Client: The target is the proofreading thioesterase EntH from Citrobacter koseri: MIWKRHLTLDELNATSLNTMVAHLAIVYTRLGDDVLEAEMPVDARTHQPFGLLHGGASAALAETLGSMAGYLMTRDGQCVVGTELNATHHRAVSQGKVRGVCQPLHLGRQSQSWEIVIFDEQGRRCCTCRLGTAVMG

The starting nanobody, numbered sequentially along its chain, is: EVQLVESGGGLVQPGGSLTLSCAASGFTSDNSAMAWYRQAPGKKRELVAYINNFLATYYMDSVKGRFTISRDNAKNSVYLQMNSLRAEDTAVYYCAKFVFINGPGVFGMRDYWGQGTLVTVSS

Backbone model:
Amino acid sequence: MIWKRHLTLDELNATSLNTMVAHLAIVYTRLGDDVLEAEMPVDARTHQPFGLLHGGASAALAETLGSMAGYLMTRDGQCVVGTELNATHHRAVSQGKVRGVCQPLHLGRQSQSWEIVIFDEQGRRCCTCRLGTAVMG
Amino acid sequence: EVQLVESGGGLVQPGGSLTLSCAASGFTSDNSAMAWYRQAPGKKRELVAYINNFLATYYMDSVKGRFTISRDNAKNSVYLQMNSLRAEDTAVYYCAKFVFINGPGVFGMRDYWGQGTLVTVSS
């Protein structure tokens, strides 16, 4: 496992209470050896005005995953700061849920780069994201 | 300096009740969550209950309906009411405080831990 902090899914999800993460109903579902995954519903909480998954909701899912993954790669006394986020939207989703899969692209002492790919229920790639973070502390 | 001091542990019969208290001192007004963890002999420390600054709560499945976490921000204290205690609840219970680090775009927290208070559930 690559993680420097050893939190459980219960601990991760507890941090979401009364935040935007819970408001969007994002739930962390897997912490693997080099991957963090979460799910997000596609419904009125995450729809844009015309009934498709809001591109900003997808970006919020990616930011959530990448920031948490970045934090899990820090030691006591350190934190991370997001520096940039990009998202490329490939496919519309109108209902159900999406799954975000966060994996590292680069893990430096002072900077990190994360890829977050968002899939629909059929496993099709709907959004590709990259989050850059700086390690502070 | 900052401190977390637990109290209220002890010996209790199965089916009994205890209230654990944790007083936090030396902290400024902060955005934080507080929690109770426990560690039984030979087991890993586990999250029992969690409460954030807005009083939202989380409980591990085995204690839902039996345990209640609460906090009093004016006293910088967190409490765990434990009812219907069972032998498997025997453990050292730890108070934790998670202070969220402030700053633009910052993601992180500092954790602080008490020394623990022993709860023994035995007939």
């Amino acid at each position: 496992m690559i993680w420097k902090r050893h939190l459980t899914l219960d601990e991760l999800n507890a941090t979401s209470l009364n935040t935007m993460v819970a408001h969007l109903a994002i739930v962390y579902t897997r912490l693997g050896d080099d991957v963090l995954e979460a799910e997000m519903p596609v419904d009125a909480r995450t729809h844009q005005p015309f009934g498709l998954l809001h591109g900003g909701a997808s970006a919020a899912l990616a930011e959530t995953l990448g920031s948490m993954a970045g934090y899990l790669m820090t030691r006591d006394g350190q934190c991370v700061v997001g520096t940039e986020l990009n998202a490329t939207h490939h496919r519309a989703v109108s209902q159900g849920k999406v799954r975000g899969v966060c994996q590292p692209l680069h893990l430096g002492r002072q900077s990190q780069s994360w890829e977050i790919v968002i899939f629909d229920e059929q496993g099709r790639r709907c959004c590709t994201c990259r989050l850059g973070t700086a390690v502070m502390g | 300096e900052v401190q977390l001091v637990e109290s209220g542990g002890g010996l209790v019969q199965p089916g009994g009740s205890l209230t654990l208290s944790c007083a936090a001192s030396g902290f400024t007004s902060d955005n934080s969550a507080m929690a109770w963890y426990r560690q039984a002999p030979g087991k890993k420390r586990e999250l029992v209950a969690y409460i954030n600054n807005f009083l939202a709560t989380y409980y591990m499945d085995s204690v839902k309906g039996r345990f209640t976490i609460s906090r009093d921000n004016a006293k910088n204290s967190v409490y765990l009411q434990m009812n219907s205690l069972r032998a498997e609840d025997t453990a050292v219970y730890y108070c934790a405080k998670f202070v969220f680090i402030n700053g633009p775009g910052v993601f992180g927290m500092r954790d602080y831990w008490g020394q623990g208070t022993l709860v023994t559930v035995s007939s």

Consultant: All structures and binding effects here are computed, and only experiments could confirm them.

Client: What does F107V do in the binder's CDR3?

Consultant: It is predicted to be very damaging. Phe107 rests against the target's helical Ser67, Met68 and Tyr71, while its backbone hydrogen-bonds to that of the target's Val80. With valine, no reliable binding pose emerges, probably because a short, branched side chain cannot fill the ring's space.

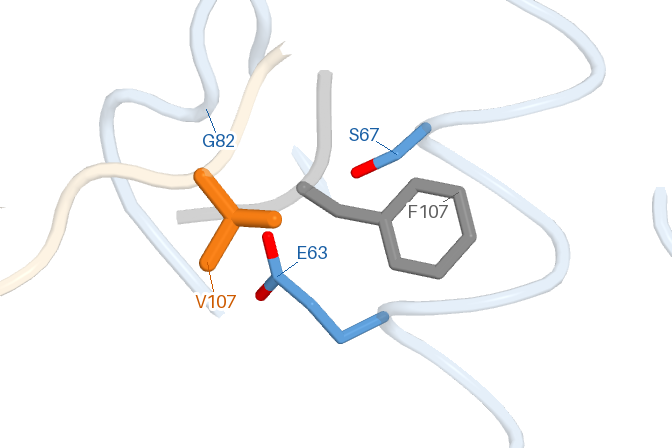
F107V near target Glu63, Ser67 and Gly82, with the old binder overlaid on the new pose, the old side chain gray, the new one orange and target residues blue. Here and below, any dashes link polar atoms that lie close in one sampled model; the text follows the consensus of the predictions, so the two can differ.

Client: And V106R, next door?

Consultant: The modelled interaction gets stronger. Val106 touches Cys79 and Val81 on a target strand, and arginine keeps both while also reaching the target's Met136. Its length seems the likely benefit, since no salt bridge appears. This variant becomes the working design.

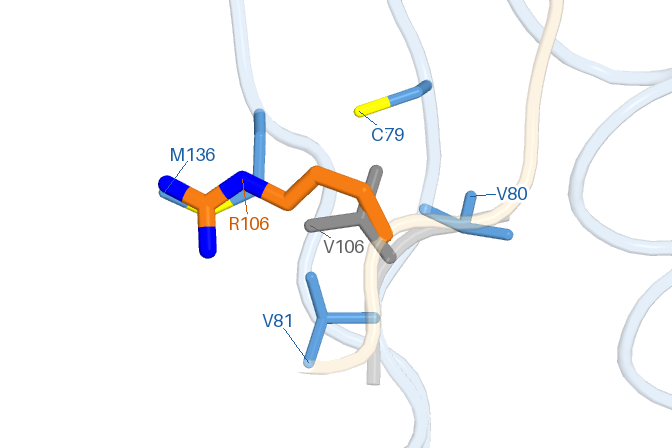
V106R with target Cys79, Val80, Val81 and Met136.

Client: How does M109F fare in the same loop?

Consultant: The calculation strongly disfavors it. Phenylalanine keeps Met109's backbone hydrogen bond to the target's Tyr71 and adds packing against that residue, while binder Arg110 gains contact with target Gly77. However, binder Arg106 loses target Val81. The rigid ring may displace the loop, though these contacts hardly explain so large a setback.

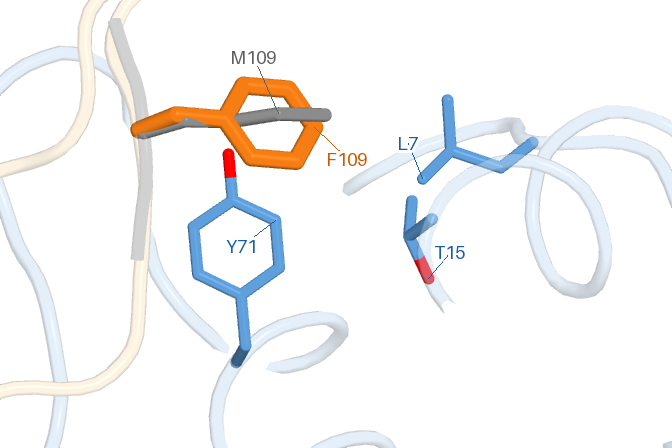
M109F with target Leu7, Thr15 and Tyr71.

Client: What about Y58R in CDR2?

Consultant: The modelled interaction gets much weaker. Tyr58 hydrogen-bonds to Asp10 and lies against Asp10 and Ala14 on a target helix. Arginine might look like a natural partner for aspartate, but the binder can no longer be placed with confidence, suggesting that the ring's fit matters.

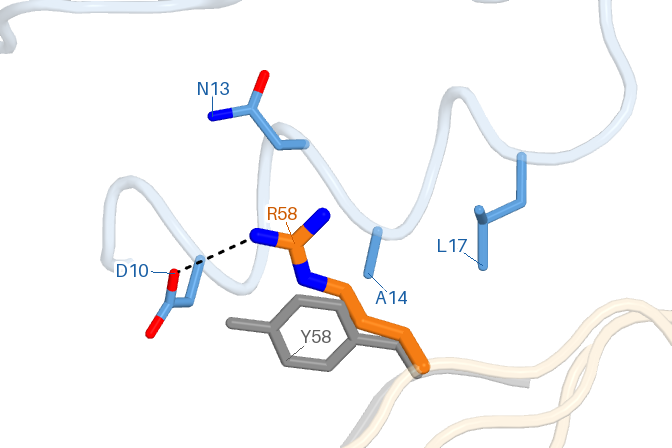
Y58R with target Asp10, Asn13, Ala14 and Leu17.

Client: And Y58K?

Consultant: It too is heavily disfavored, and its pose is uncertain. Apparently neither flexible, positive side chain replaces tyrosine's combination of a flat surface against the target helix and a hydrogen bond to Asp10.

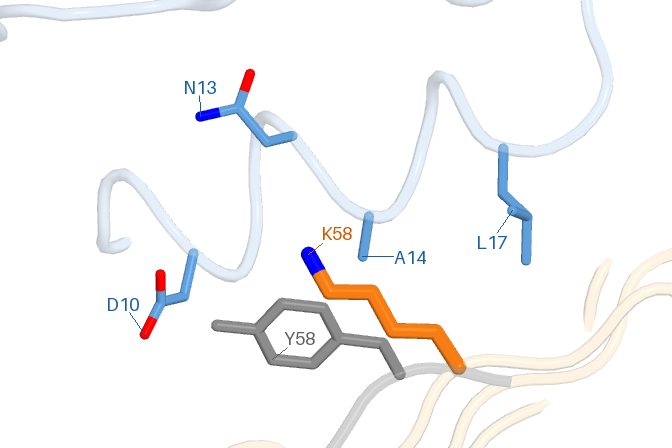
Y58K with target Asp10, Asn13, Ala14 and Leu17.

Client: What happens with G105W/R106I/F107Q?

Consultant: This CDR3 variant is predicted to be severely damaging and has no dependable pose. Gly105 only grazes the target strand from Val80 to Gly82, where tryptophan may be too bulky. Isoleucine lacks Arg106's reach, and glutamine removes Phe107's ring. Any of these substitutions could be responsible.

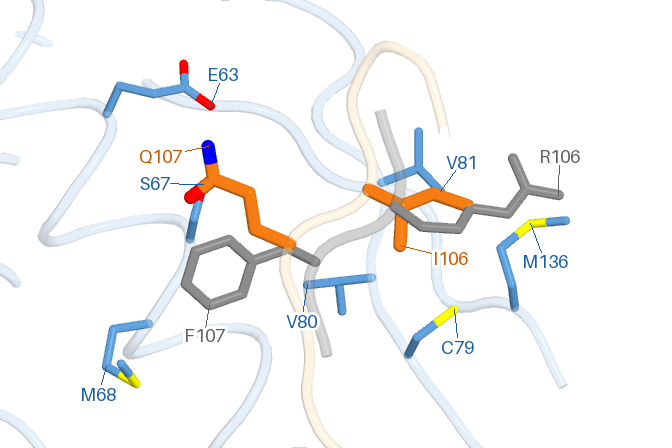
F107Q and R106I with target Glu63, Ser67, Met68, Cys79, Val80, Val81 and Met136.

Client: What does R106N do?

Consultant: It makes the modelled interaction far weaker. Arginine's contacts with target Cys79, Val81 and Met136 give way to an unresolved pose. Asparagine is short and polar, so it probably covers this nonpolar patch less well than either valine or arginine's long hydrocarbon stem.

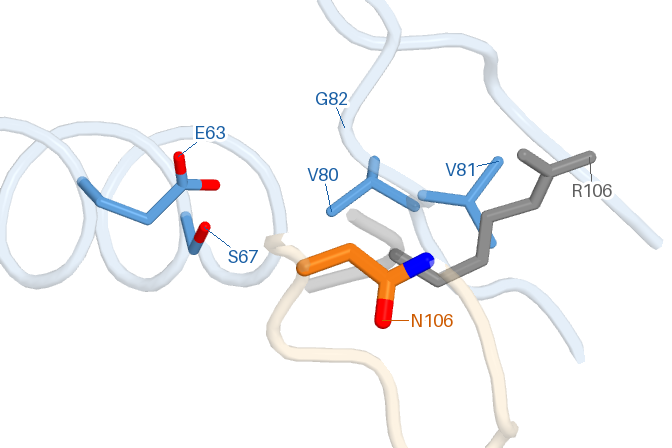
R106N near target Glu63, Ser67, Val80, Val81 and Gly82, with the old binder overlaid on the new pose.

Client: How about F107T?

Consultant: The calculation disfavors it sharply and finds no convincing pose. Threonine has much the same shape as valine, and both results suggest that the target surface formed by Ser67, Met68, Tyr71 and Val80 needs a larger hydrophobic partner.

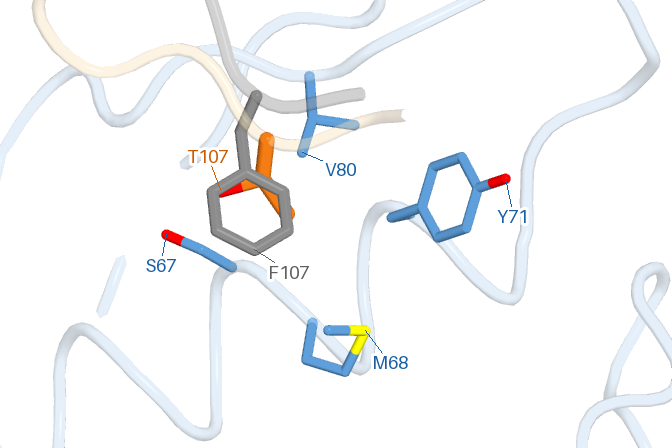
F107T with target Ser67, Met68, Tyr71 and Val80.

Client: What comes of N53K/L55G/M109R?

Consultant: It is predicted to be highly advantageous and becomes the working design. Where Met109 offers just a backbone hydrogen bond to target Tyr71, Arg109 both hydrogen-bonds to that residue and lies against it. Its backbone also bonds to the target's Gly77 backbone and to Arg5, despite the nearby like charge.

Binder Ile101 and Arg110 gain contact with target Gly77, and binder Tyr58 with target Leu17, while binder Phe54 loses target Asn18. CDR2 positions 53 and 55 make no lasting contact before or after. Arg109 is therefore the most plausible contributor, but the substitutions arrive together and their shares are unknown.

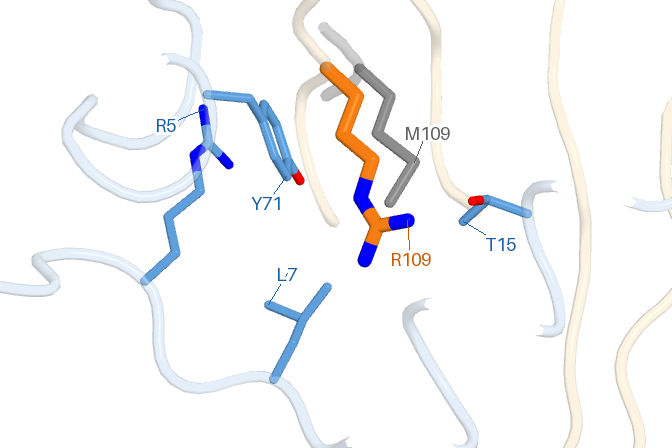
M109R with target Arg5, Leu7, Thr15 and Tyr71.

Client: And Y58D/R106L/G108Y?

Consultant: The modelled interaction weakens drastically, leaving no trustworthy pose. Aspartate replaces Tyr58's ring with a negative charge beside target Asp10, and leucine shortens the side chain that reaches target Met136. Tyrosine adds bulk where binder Gly108 just brushes target Tyr71, Gln78 and Cys79. Each is a possible cause.

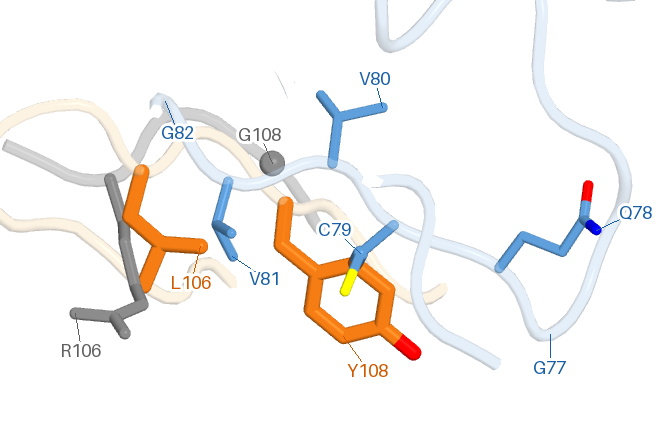
R106L and G108Y near target Gly77 through Gly82, with the old binder overlaid on the new pose.

Client: What is the effect of N52Y/R109N/R110I?

Consultant: It is strongly disfavored, and the binder's placement becomes unreliable. In the working design, Asn52 hydrogen-bonds to the backbone of target Leu17, Arg109 engages target Tyr71, and Arg110 lies against target Asp76 and Gly77. Changing them together probably disturbs both CDR2 and CDR3, but the effects cannot be separated.

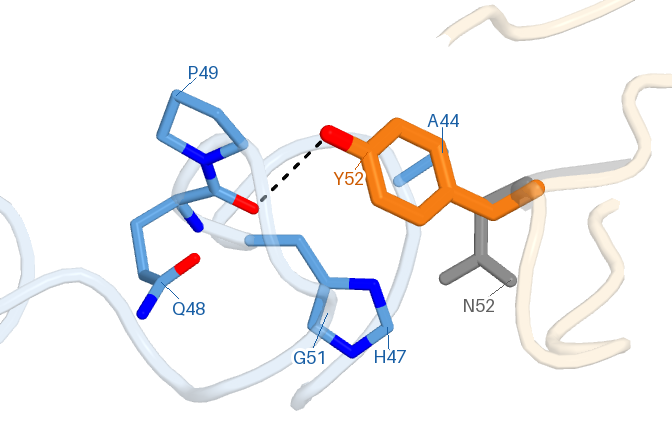
N52Y near target Ala44, His47, Gln48, Pro49 and Gly51, with the old binder overlaid on the new pose.

Client: What about S32D in CDR1?

Consultant: It is predicted to be tolerated, with essentially no change. Neither serine nor aspartate holds a contact with the target. Elsewhere, gains and losses seem to balance: for example, binder Asn52 gains a hydrogen bond to target Asn18 while binder Arg109 loses its bond to target Arg5. The working design keeps Ser32.

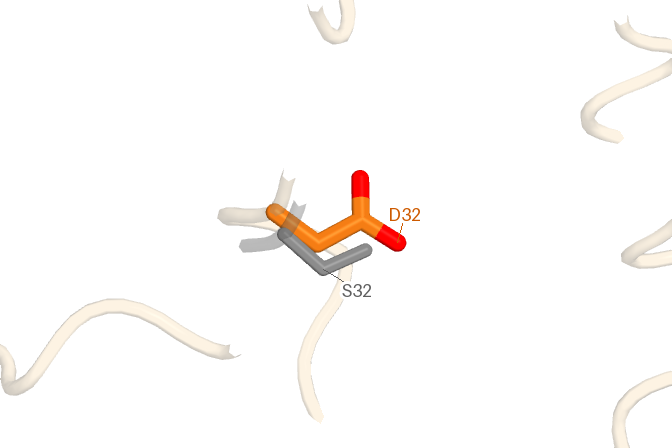
S32D, with no target residue close enough to draw.

Client: How does R110N do?

Consultant: The modelled interaction gets weaker. Arg110 lies along the target loop at Asp76 and Gly77, and asparagine trades that packing for a hydrogen bond to the Gly77 backbone. Among other shifts, binder Ile101 loses Gly77 and binder Tyr58 loses target Leu17. The new bond apparently does not repay the loss of a long, positive side chain beside an aspartate.

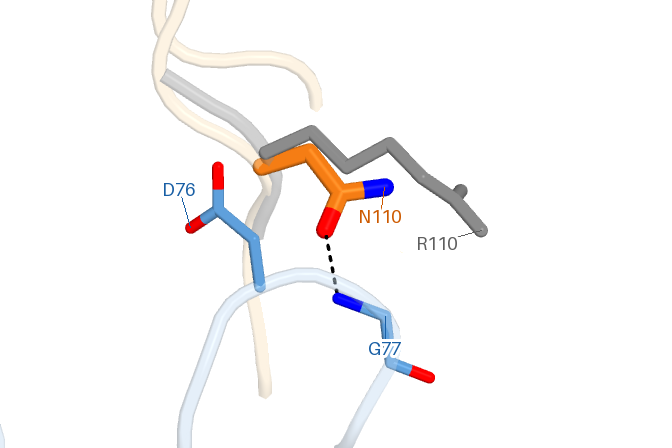
R110N with target Asp76 and Gly77.

Client: And Y50H in CDR2?

Consultant: The calculation is about neutral on it. Tyr50 touches target Ala14 and Thr15, whereas the smaller histidine ring touches only Ala14, which suggests that the Thr15 contact adds little. Tyr50 stays in the working design.

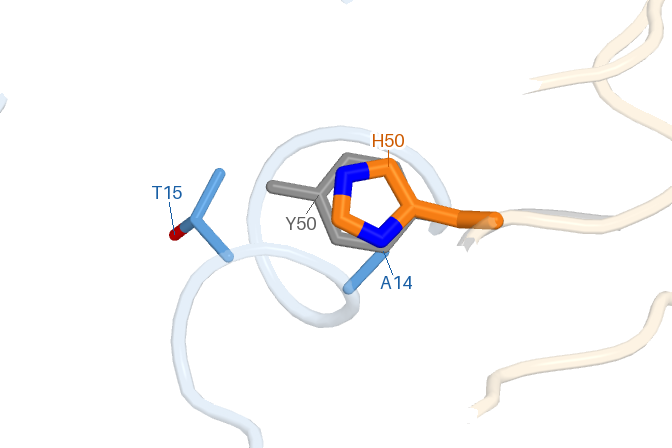
Y50H with target Ala14 and Thr15.

Client: What does S32D/R106V/R109M give?

Consultant: It is predicted to be very damaging. Restoring Val106 gives up target Met136, and restoring Met109 leaves that position only a backbone bond to target Tyr71. Binder Phe107 also loses its packing against target Val80, and new CDR2 contacts with target Leu17 and Asn18 do not compensate. Since S32D alone is tolerated, losing the arginines is the likely cause, though their separate shares remain unclear.

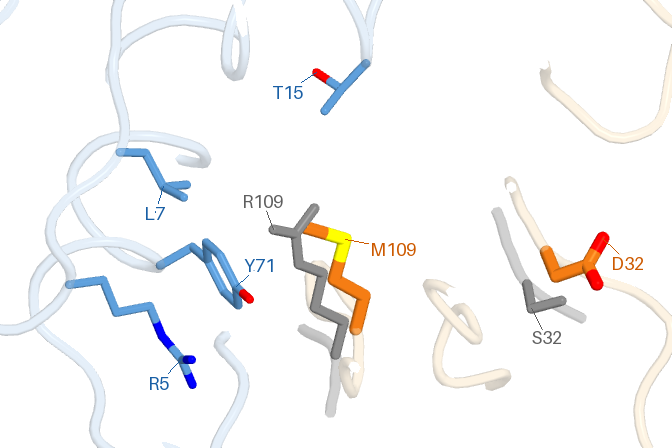
R109M and S32D, with target Arg5, Leu7, Thr15 and Tyr71.

Client: What about F54D in CDR2?

Consultant: The calculation favors it, and it becomes the working design. Phe54 has no persistent target contact at this stage, whereas aspartate hydrogen-bonds to Asn18 in a target loop. Binder Ala56 gains contact with target Leu17, although binder Arg109 loses its bond to target Arg5. A small hydrogen-bond acceptor probably suits Asn18's amide better than a hydrophobic ring does.

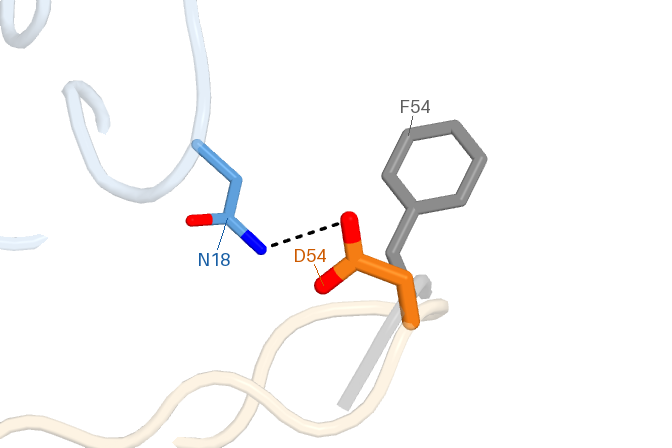
F54D with target Asn18.

Client: Which design is best overall?

Consultant: The one carrying N53K/F54D/L55G/V106R/M109R, whose modelled interaction is far stronger than the starting design's and whose interface is confidently predicted: EVQLVESGGGLVQPGGSLTLSCAASGFTSDNSAMAWYRQAPGKKRELVAYINKDGATYYMDSVKGRFTISRDNAKNSVYLQMNSLRAEDTAVYYCAKFVFINGPGRFGRRDYWGQGTLVTVSS

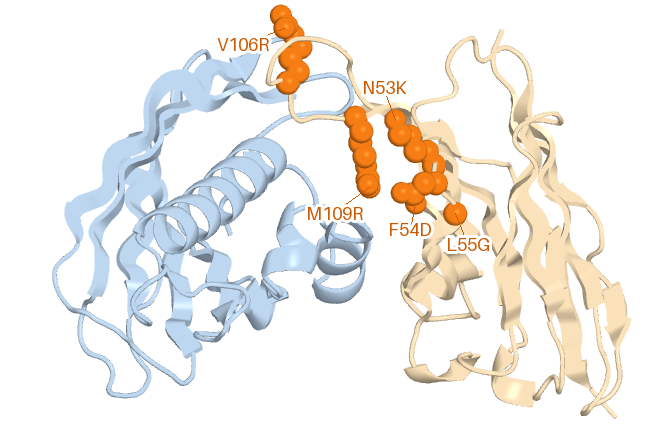
The whole final complex, with the target pale blue, the binder pale orange and side chains that differ from the start as orange spheres.

Client: What does this target want from a binder?

Consultant: In CDR3, the predictions favor Phe107's large hydrophobic ring against target Ser67, Met68 and Tyr71, with its backbone paired to Val80. Around it they favor long side chains: Arg106 across target Cys79, Val81 and Met136, Arg109 against target Tyr71, and Arg110, which forms a salt bridge with target Asp76 in the final design.

In CDR2, they favor Tyr58's ring and hydrogen bond at target Asp10, and a small polar residue, Asp54, beside target Asn18. Binder Asn52 bonds to the target's Leu17 backbone, and framework Tyr37 and Leu47 meet target Glu11, though no variant isolates their value. Binder positions 32 and 50 show some freedom.

The predictions argue against small branched residues at binder position 107, asparagine at 106 or 110, phenylalanine at 109, and exchanging Tyr58 for a positive charge merely because an acidic target residue lies nearby.